# Mutating a nanobody against a Desulfovibrionales nucleotidyltransferase domain

The surface this nanobody came to cover was a mix of loops, strands and helices, with acidic, aromatic and aliphatic side chains. It belongs to a nucleotidyltransferase domain-containing protein from Desulfovibrionales.

Target sequence: MDTQEALALARDYVYRVKQILDYDSAYLFGSYAAGHQDQYSDVDIGIIVSETDENYLNLMKNLYRIRRELDVRIEPHLYIQGHDPLDFAEYVVKSGIRL

Starting nanobody: DVQLVESGGGLVQAGGSLRLSCAASGFTFSDEEMYWGRQAPGKGREWVSGIPPSGRITAYASSVKGRFTISRDNAKNTLYLQMNNLKPEDTALYYCVKQNSDVPISSASEDSFFYWGQGTQVTVSS

The two are predicted to dock like this:
């Protein structure tokens, strides 16, 4: 799977996520975004959210459910603004492709 | 009950190395984002490093980047911090920290969103 195929998959994934989570932004990052993927690489998708009434475990369960329904190569990463003390999201925003 | 038990601290000479461990219980370790924090004498708590459940994307405070390495073993419910090229300014009580994923994000204060362990002392001599 090349980067363009990974982008198409990632866009489908975050469209489905948007139905259950009003996230601020989403990115394809990691090896597919950098163009050095292999056949075993995950499709790393970063989702940035600042405010929701849901808790983290429920959000992750839903993100993994949607992953299972679409493609198990997807690896979702959830970043909470305001509770991201080491700014994990900065790497994703700088190196990723906005979805 | 959530328990975070840090170990591996001690007295070490500058330039030396230590490996900290945190044994976790009372929650599903593999679901939680984990951190190391520290508190030097007379200073406030500061964040040192963080690692997501997958272990793939790690973060570090600028003061320790390149010297410290965070890792996790989800099968053993254990968090690690490998500390190399230690400096006297690294002297601190080092804490294992977990995110409290059961707390609603919009209503969480900083104190309710993170659970801090008891700490293990690291002392770096000149």
């Amino acid at each position: 799977m090349d980067t363009q195929e990974a982008l198409a998959l990632a866009r489908d994934y975050v469209y489905r996520v948007k139905q259950i989570l009003d996230y601020d932004s989403a990115y394809l990052f990691g090896s597919y975004a950098a163009g050095h993927q292999d056949q075993y690489s995950d499709v790393d998708i970063g989702i940035i959210v600042s405010e929701t009434d849901e808790n983290y475990l429920n959000l992750m369960k839903n993100l993994y459910r949607i992953r299972r329904e679409l493609d198990v190569r997807i690896e979702p990463h959830l970043y909470i603004q305001g509770h991201d003390p080491l700014d994990f999201a900065e790497y994703v925003v700088k190196s990723g492709i906005r979805l | 009950d959530v328990q975070l038990v840090e170990s591996g601290g001690g007295l070490v000479q500058a330039g030396g190395s230590l490996r900290l461990s945190c044994a976790a219980s009372g929650f599903t370790f593999s679901d939680e984002e984990m951190y190391w924090g520290r508190q030097a004498p007379g200073k406030g708590r500061e964040w040192v490093s963080g690692i997501p459940p997958s272990g793939r994307i790690t973060a570090y405070a600028s003061s320790v980047k390149g010297r410290f390495t965070i890792s996790r073993d989800n099968a053993k419910n254990t968090l690690y911090l490998q500390m190399n090229n230690l400096k006297p300014e690294d002297t601190a009580l080092y804490y294992c920290v977990k995110q409290n994923s059961d707390v609603p994000i919009s209503s969480a204060s900083e104190d309710s969103f993170f659970y801090w362990g008891q700490g293990t002392q690291v002392t770096v001599s000149s």

The structures and binding effects below, however plausible, were computed and not measured. Numbering runs sequentially along each chain and follows no antibody scheme. Every mutation was made in the binder, on top of the running best. That was initially the starting nanobody, which could not be placed reliably on the target.

## I105A/F113Y

I105A/F113Y is worth a look, because it was predicted to impair binding. It shortened one CDR3 side chain and added a hydroxyl to another. Neither parent nor mutant had a dependable pose, so contacts could not explain the drop, and the pair was discarded.

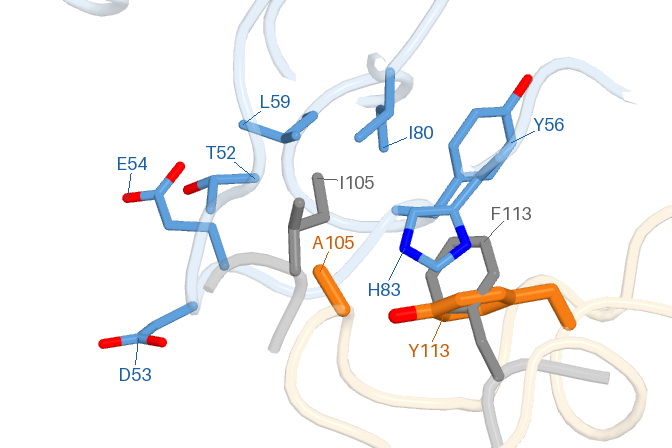
I105A/F113Y near target T52, E54, I80 and H83, with old side chains in gray, new ones in orange and target residues in blue. Throughout, dashed lines are the polar contacts of just the one model drawn; the description keeps to bonds found in a majority of the models.

## A59K/S101Q

Benchmarked against the running best, A59K/S101Q ranked lower for predicted binding. Small residues in CDR2 and CDR3 became long, polar ones. The pose remained uncertain, neither mutation could be singled out, and both were dropped.

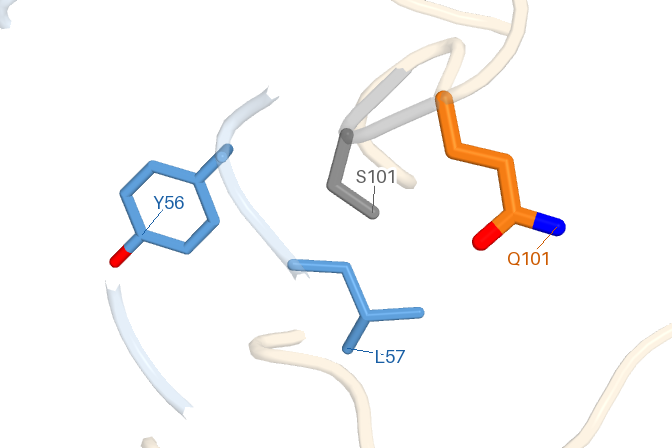
S101Q near target Y56 and L57.

## E33S/S109L

E33S/S109L appeared to have little effect on modelled binding. Removing a CDR1 charge and adding a CDR3 leucine still gave no trustworthy pose, and the starting sequence stayed.

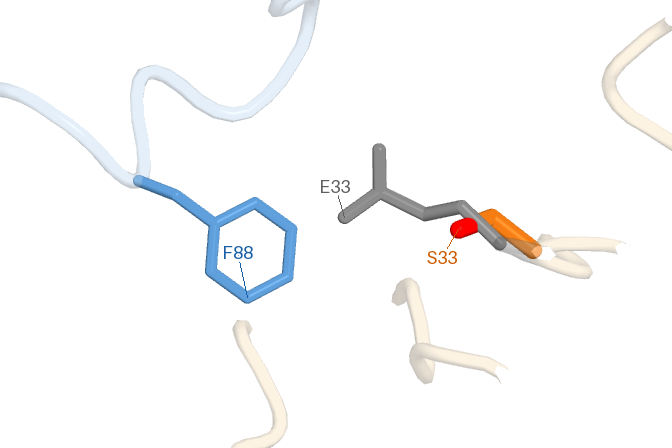
E33S near target F88.

## A59W

Predicted binding after A59W was weaker. This time the CDR2 position changed alone, from a methyl group to a bulky indole. There were no reliable contacts to interpret, and alanine was retained.

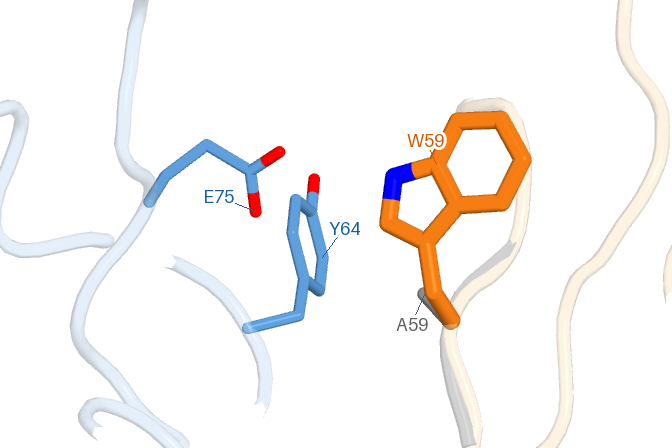
A59W with target Y64 and E75, the old binder laid onto the new pose.

## S106R

S106R deserves a look, because it improved predicted binding. Where the serine version had no settled pose, this CDR3 arginine formed salt bridges with target E51 and D53. It also lay against target T52 and D53 and made a backbone-to-backbone hydrogen bond with T52.

A long, positive side chain suits such an acidic loop and plausibly anchored CDR3 there. This mutant became the running best.

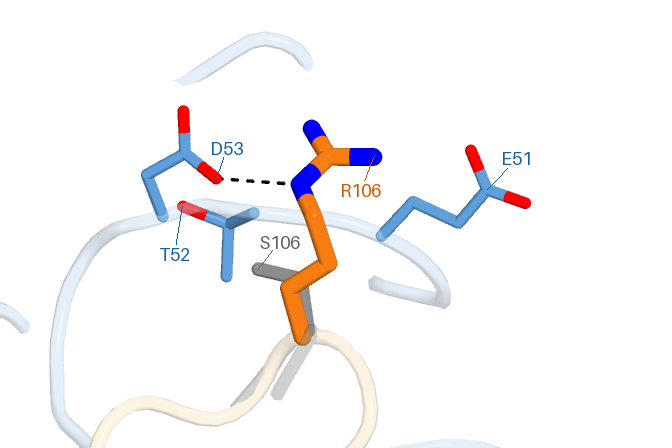
S106R with target E51, T52 and D53.

## S54D

Against the running best, S54D ranked about equally for predicted binding. The CDR2 serine had no consistent target contact, and the aspartate only grazed target H77. Binder I57 picked up contact with target Y91, but with no clear benefit the mutation was left behind.

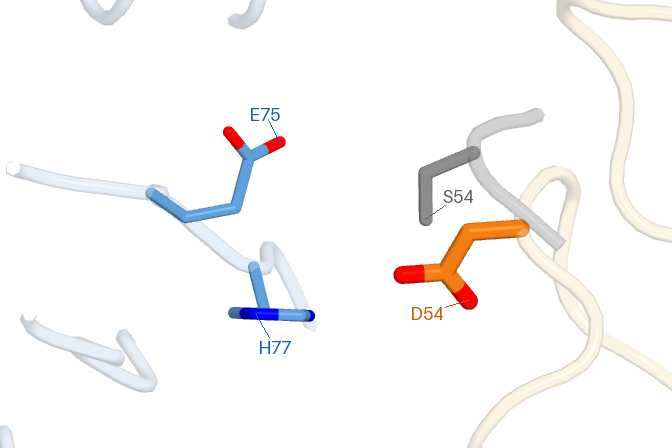
S54D near target E75 and H77.

## I51D

I51D appeared to impair binding in the model. Both side chains at this CDR2 position merely brushed target F88, so the main changes lay elsewhere. Binder R56 lost its salt bridges to target D42 and D44, and binder E33 left F88. New contacts with target Y56, H77 and Y91 did not compensate.

This isoleucine usually faces the nanobody core, so a charge there may have disturbed CDR2. Isoleucine stayed.

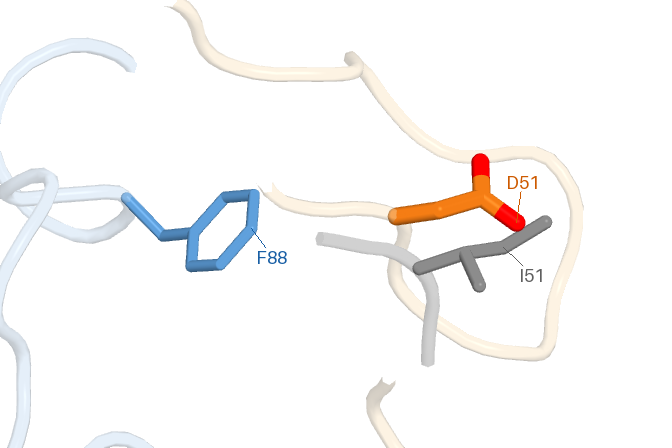
I51D near target F88.

## A59Y

Computed binding after A59Y was weaker. The alanine had been nestled against target L86 and F88, and with tyrosine the pose became unreliable. Together with the tryptophan and lysine mutants, this suggested that position 59 had little room for a large side chain. The mutation was rejected.

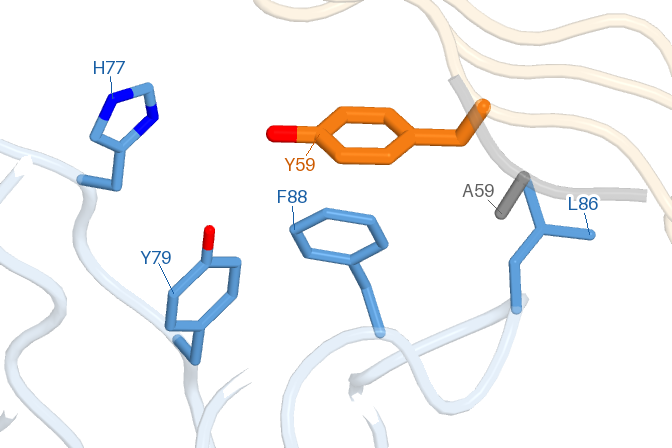
A59Y with target H77, Y79, L86 and F88.

## I57Y

I57Y is worth examining, because it was predicted to improve binding. The CDR2 isoleucine had rested on target F29. Tyrosine kept that contact, reached target D44, H77 and Y91, and hydrogen-bonded to D44. Binder Q99 also gained contact with target Y56.

A ring tipped with a hydroxyl seems well matched to a site where aromatic residues sit beside a carboxylate. The mutation was carried forward.

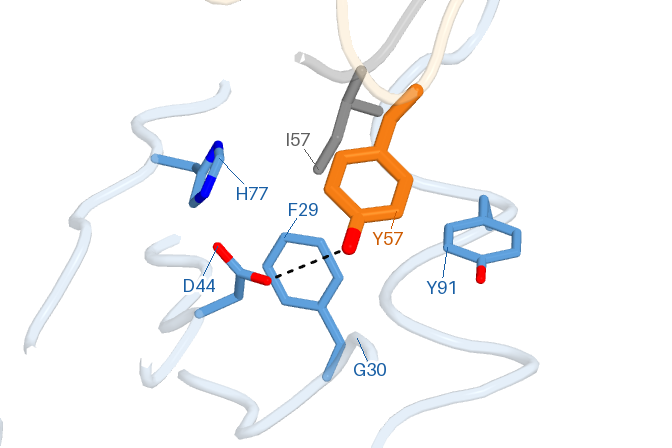
I57Y with target F29, D44, H77 and Y91.

## P104R/I105W

Compared with the running best, P104R/I105W ranked far lower for predicted binding. In CDR3, P104 had only skimmed target D53, E54 and N55. I105 had fitted against target T52 and I80, with a backbone hydrogen bond to E54.

The mutant could no longer be placed with confidence. Losing proline's rigidity or crowding the isoleucine site could each have been responsible, and neither mutation was kept.

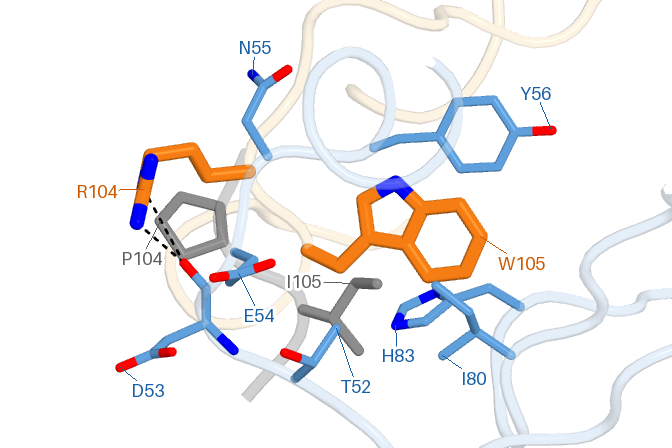
P104R/I105W with target T52, D53, E54, N55 and I80.

## E33I/D102S

E33I/D102S appeared to improve modelled binding. In CDR1, glutamate had touched target F88, whereas isoleucine contacted both F88 and target Y56. In CDR3, D102 had lightly touched target N55, and serine did the same while also brushing target L57.

A hydrophobic side chain should suit those aromatic rings, and shedding negative charge may have helped against an acidic target. The earlier E33S mutant had also removed a charge without gain, though before any reliable pose existed. Neither mutation was tested alone, and both joined the running best.

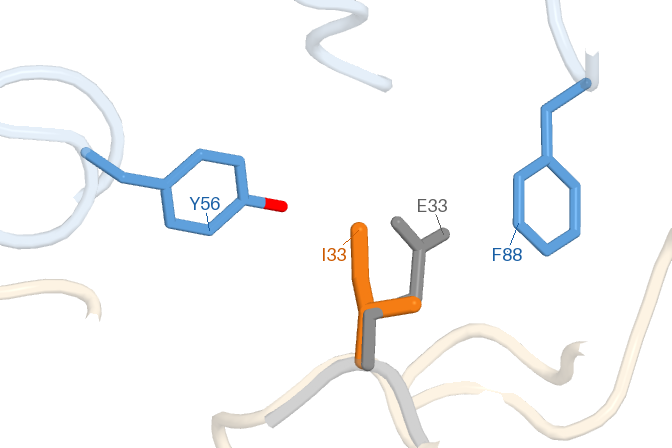
E33I with target Y56 and F88.

## D111E/F114Y

Predicted binding after D111E/F114Y was stronger. Neither acid at CDR3 position 111 held a steady target contact. At 114, tyrosine preserved phenylalanine's contact with target P85 and added a hydrogen bond to the backbone of target H83, while binder A108 lost its backbone hydrogen bond to H83.

The new hydroxyl is a tempting explanation, but the pair was not separated. Both mutations were carried forward.

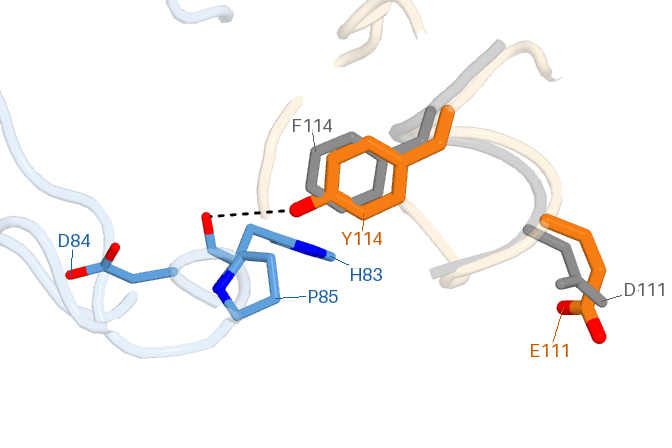
D111E/F114Y with target H83, D84 and P85.

## Q99I/S101T

Q99I/S101T merits a look, because it severely impaired predicted binding. In CDR3, I99 sat more firmly against target Y56 than glutamine had. T101 touched target Y56 and L57 but lacked the backbone-to-backbone hydrogen bonds that serine had made with them.

Binder D31, I33 and Y35 also lost contact with target L57, Y56 and P85, respectively, despite gains at target G30 and L86. The two beta-branched residues may have shifted the loop. Both were discarded.

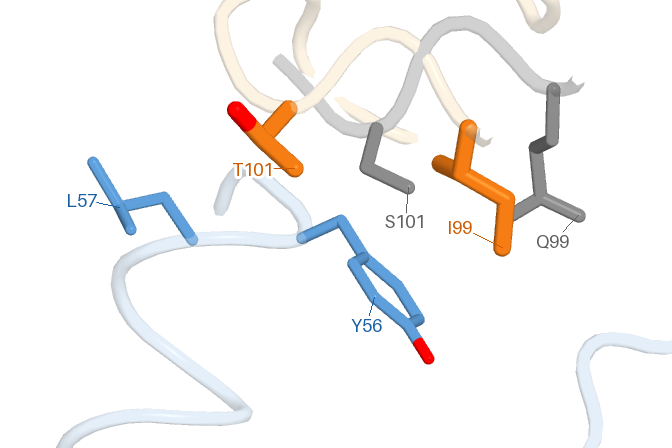
Q99I/S101T with target Y56 and L57.

## D31R/S101D

Set against the running best, D31R/S101D ranked lower for predicted binding. In CDR1, D31 had leaned on target L57, while arginine only grazed target Y64. D101 kept the backbone hydrogen bonds to target Y56 and L57 and lay against both.

However, binder S102 and I105 lost their interactions with target N55, and binder Y114 came away from target P85. Either charge change could have unsettled the fit, and the pair was dropped.

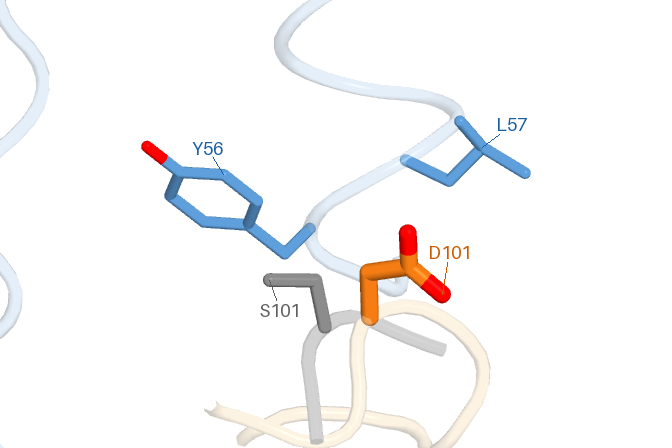
S101D with target Y56 and L57.

## Y57L/F113I

Y57L/F113I appeared to impair modelled binding greatly. Leucine at binder position 57 retained target F29 but gave up D44, H77 and Y91, including the hydrogen bond, much like the original isoleucine. In CDR3, I113 still touched target H83, as phenylalanine had.

Binder I33 and Y35 lost target F88, and binder D31 lost target L57, although new contacts formed at target H83 and L86. Removing the tyrosine probably contributed, but F113I may have too. Neither was kept.

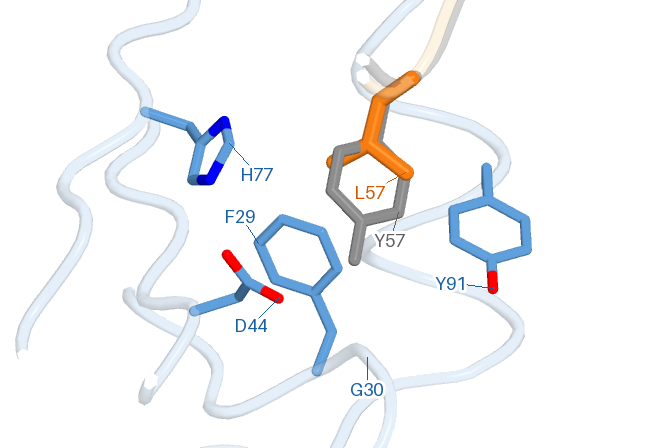
Y57L with target F29, D44, H77 and Y91.

## F113G

Predicted binding after F113G was much weaker. The phenylalanine had rested against target H83, and glycine made no lasting contact. Neighbouring binder Y114 lost both its hydrogen bond to H83 and its contact with target P85, and binder D31 left target L57.

Binder I105 gained interactions with H83, and binder Y57 with target G30, without rescuing the mutant. The ring may have braced CDR3 as well as touching the target, and it was retained.

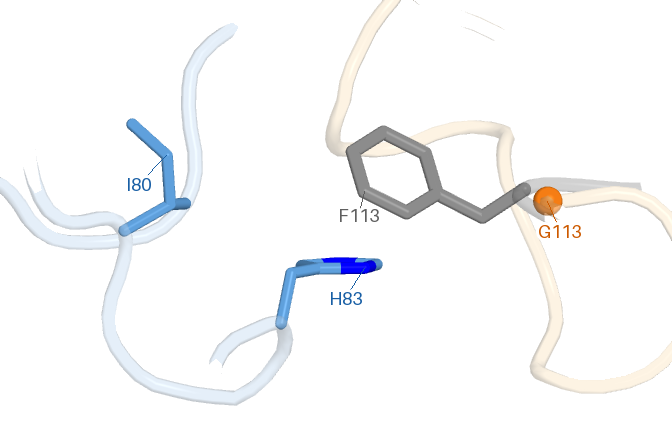
F113G with target I80 and H83.

## What this target wants from a binder

The best design carried E33I/I57Y/D102S/S106R/D111E/F114Y. It ranked far above the start for predicted binding and had a confidently modelled interface.

Final nanobody: DVQLVESGGGLVQAGGSLRLSCAASGFTFSDEIMYWGRQAPGKGREWVSGIPPSGRYTAYASSVKGRFTISRDNAKNTLYLQMNNLKPEDTALYYCVKQNSSVPIRSASEESFYYWGQGTQVTVSS

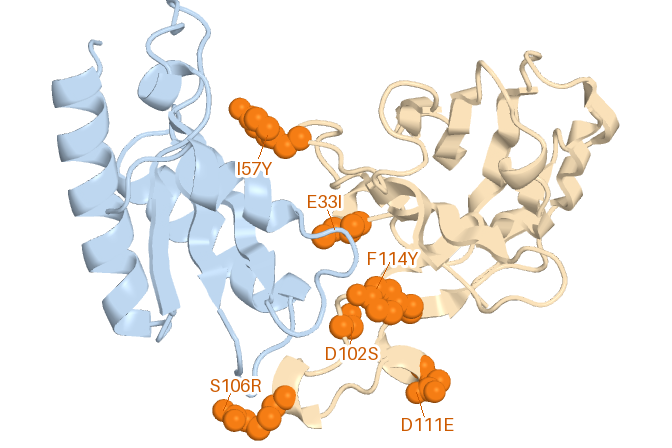
The final complex, with the target in pale blue, the binder in pale orange and side chains that differ from the start as orange spheres.

The predictions favored positive charge facing the target's acidic loops, with binder R106 at target E51 and D53, and binder R56 at target D42 and D44. They also favored tyrosine at binder 57, spanning target F29, H77 and Y91 while hydrogen-bonding to D44. R106 and Y57 were the gains shown by single mutations.

Target P85, L86 and F88 were covered by hydrophobic and aromatic residues, including binder I33, Y35, framework W47, P52 and a small A59. In CDR3, the preferred designs had serines at 101 and 102 and isoleucine at 105, making backbone hydrogen bonds along target E54 to L57. Aromatic binder F113 and Y114 engaged target H83 and P85.

The predictions argued against bulk at binder 59, aspartate at 51 and removal of the side chain at 113. Replacing binder S101 or I105 also fared poorly each time, though always alongside another mutation, so that warning is less certain.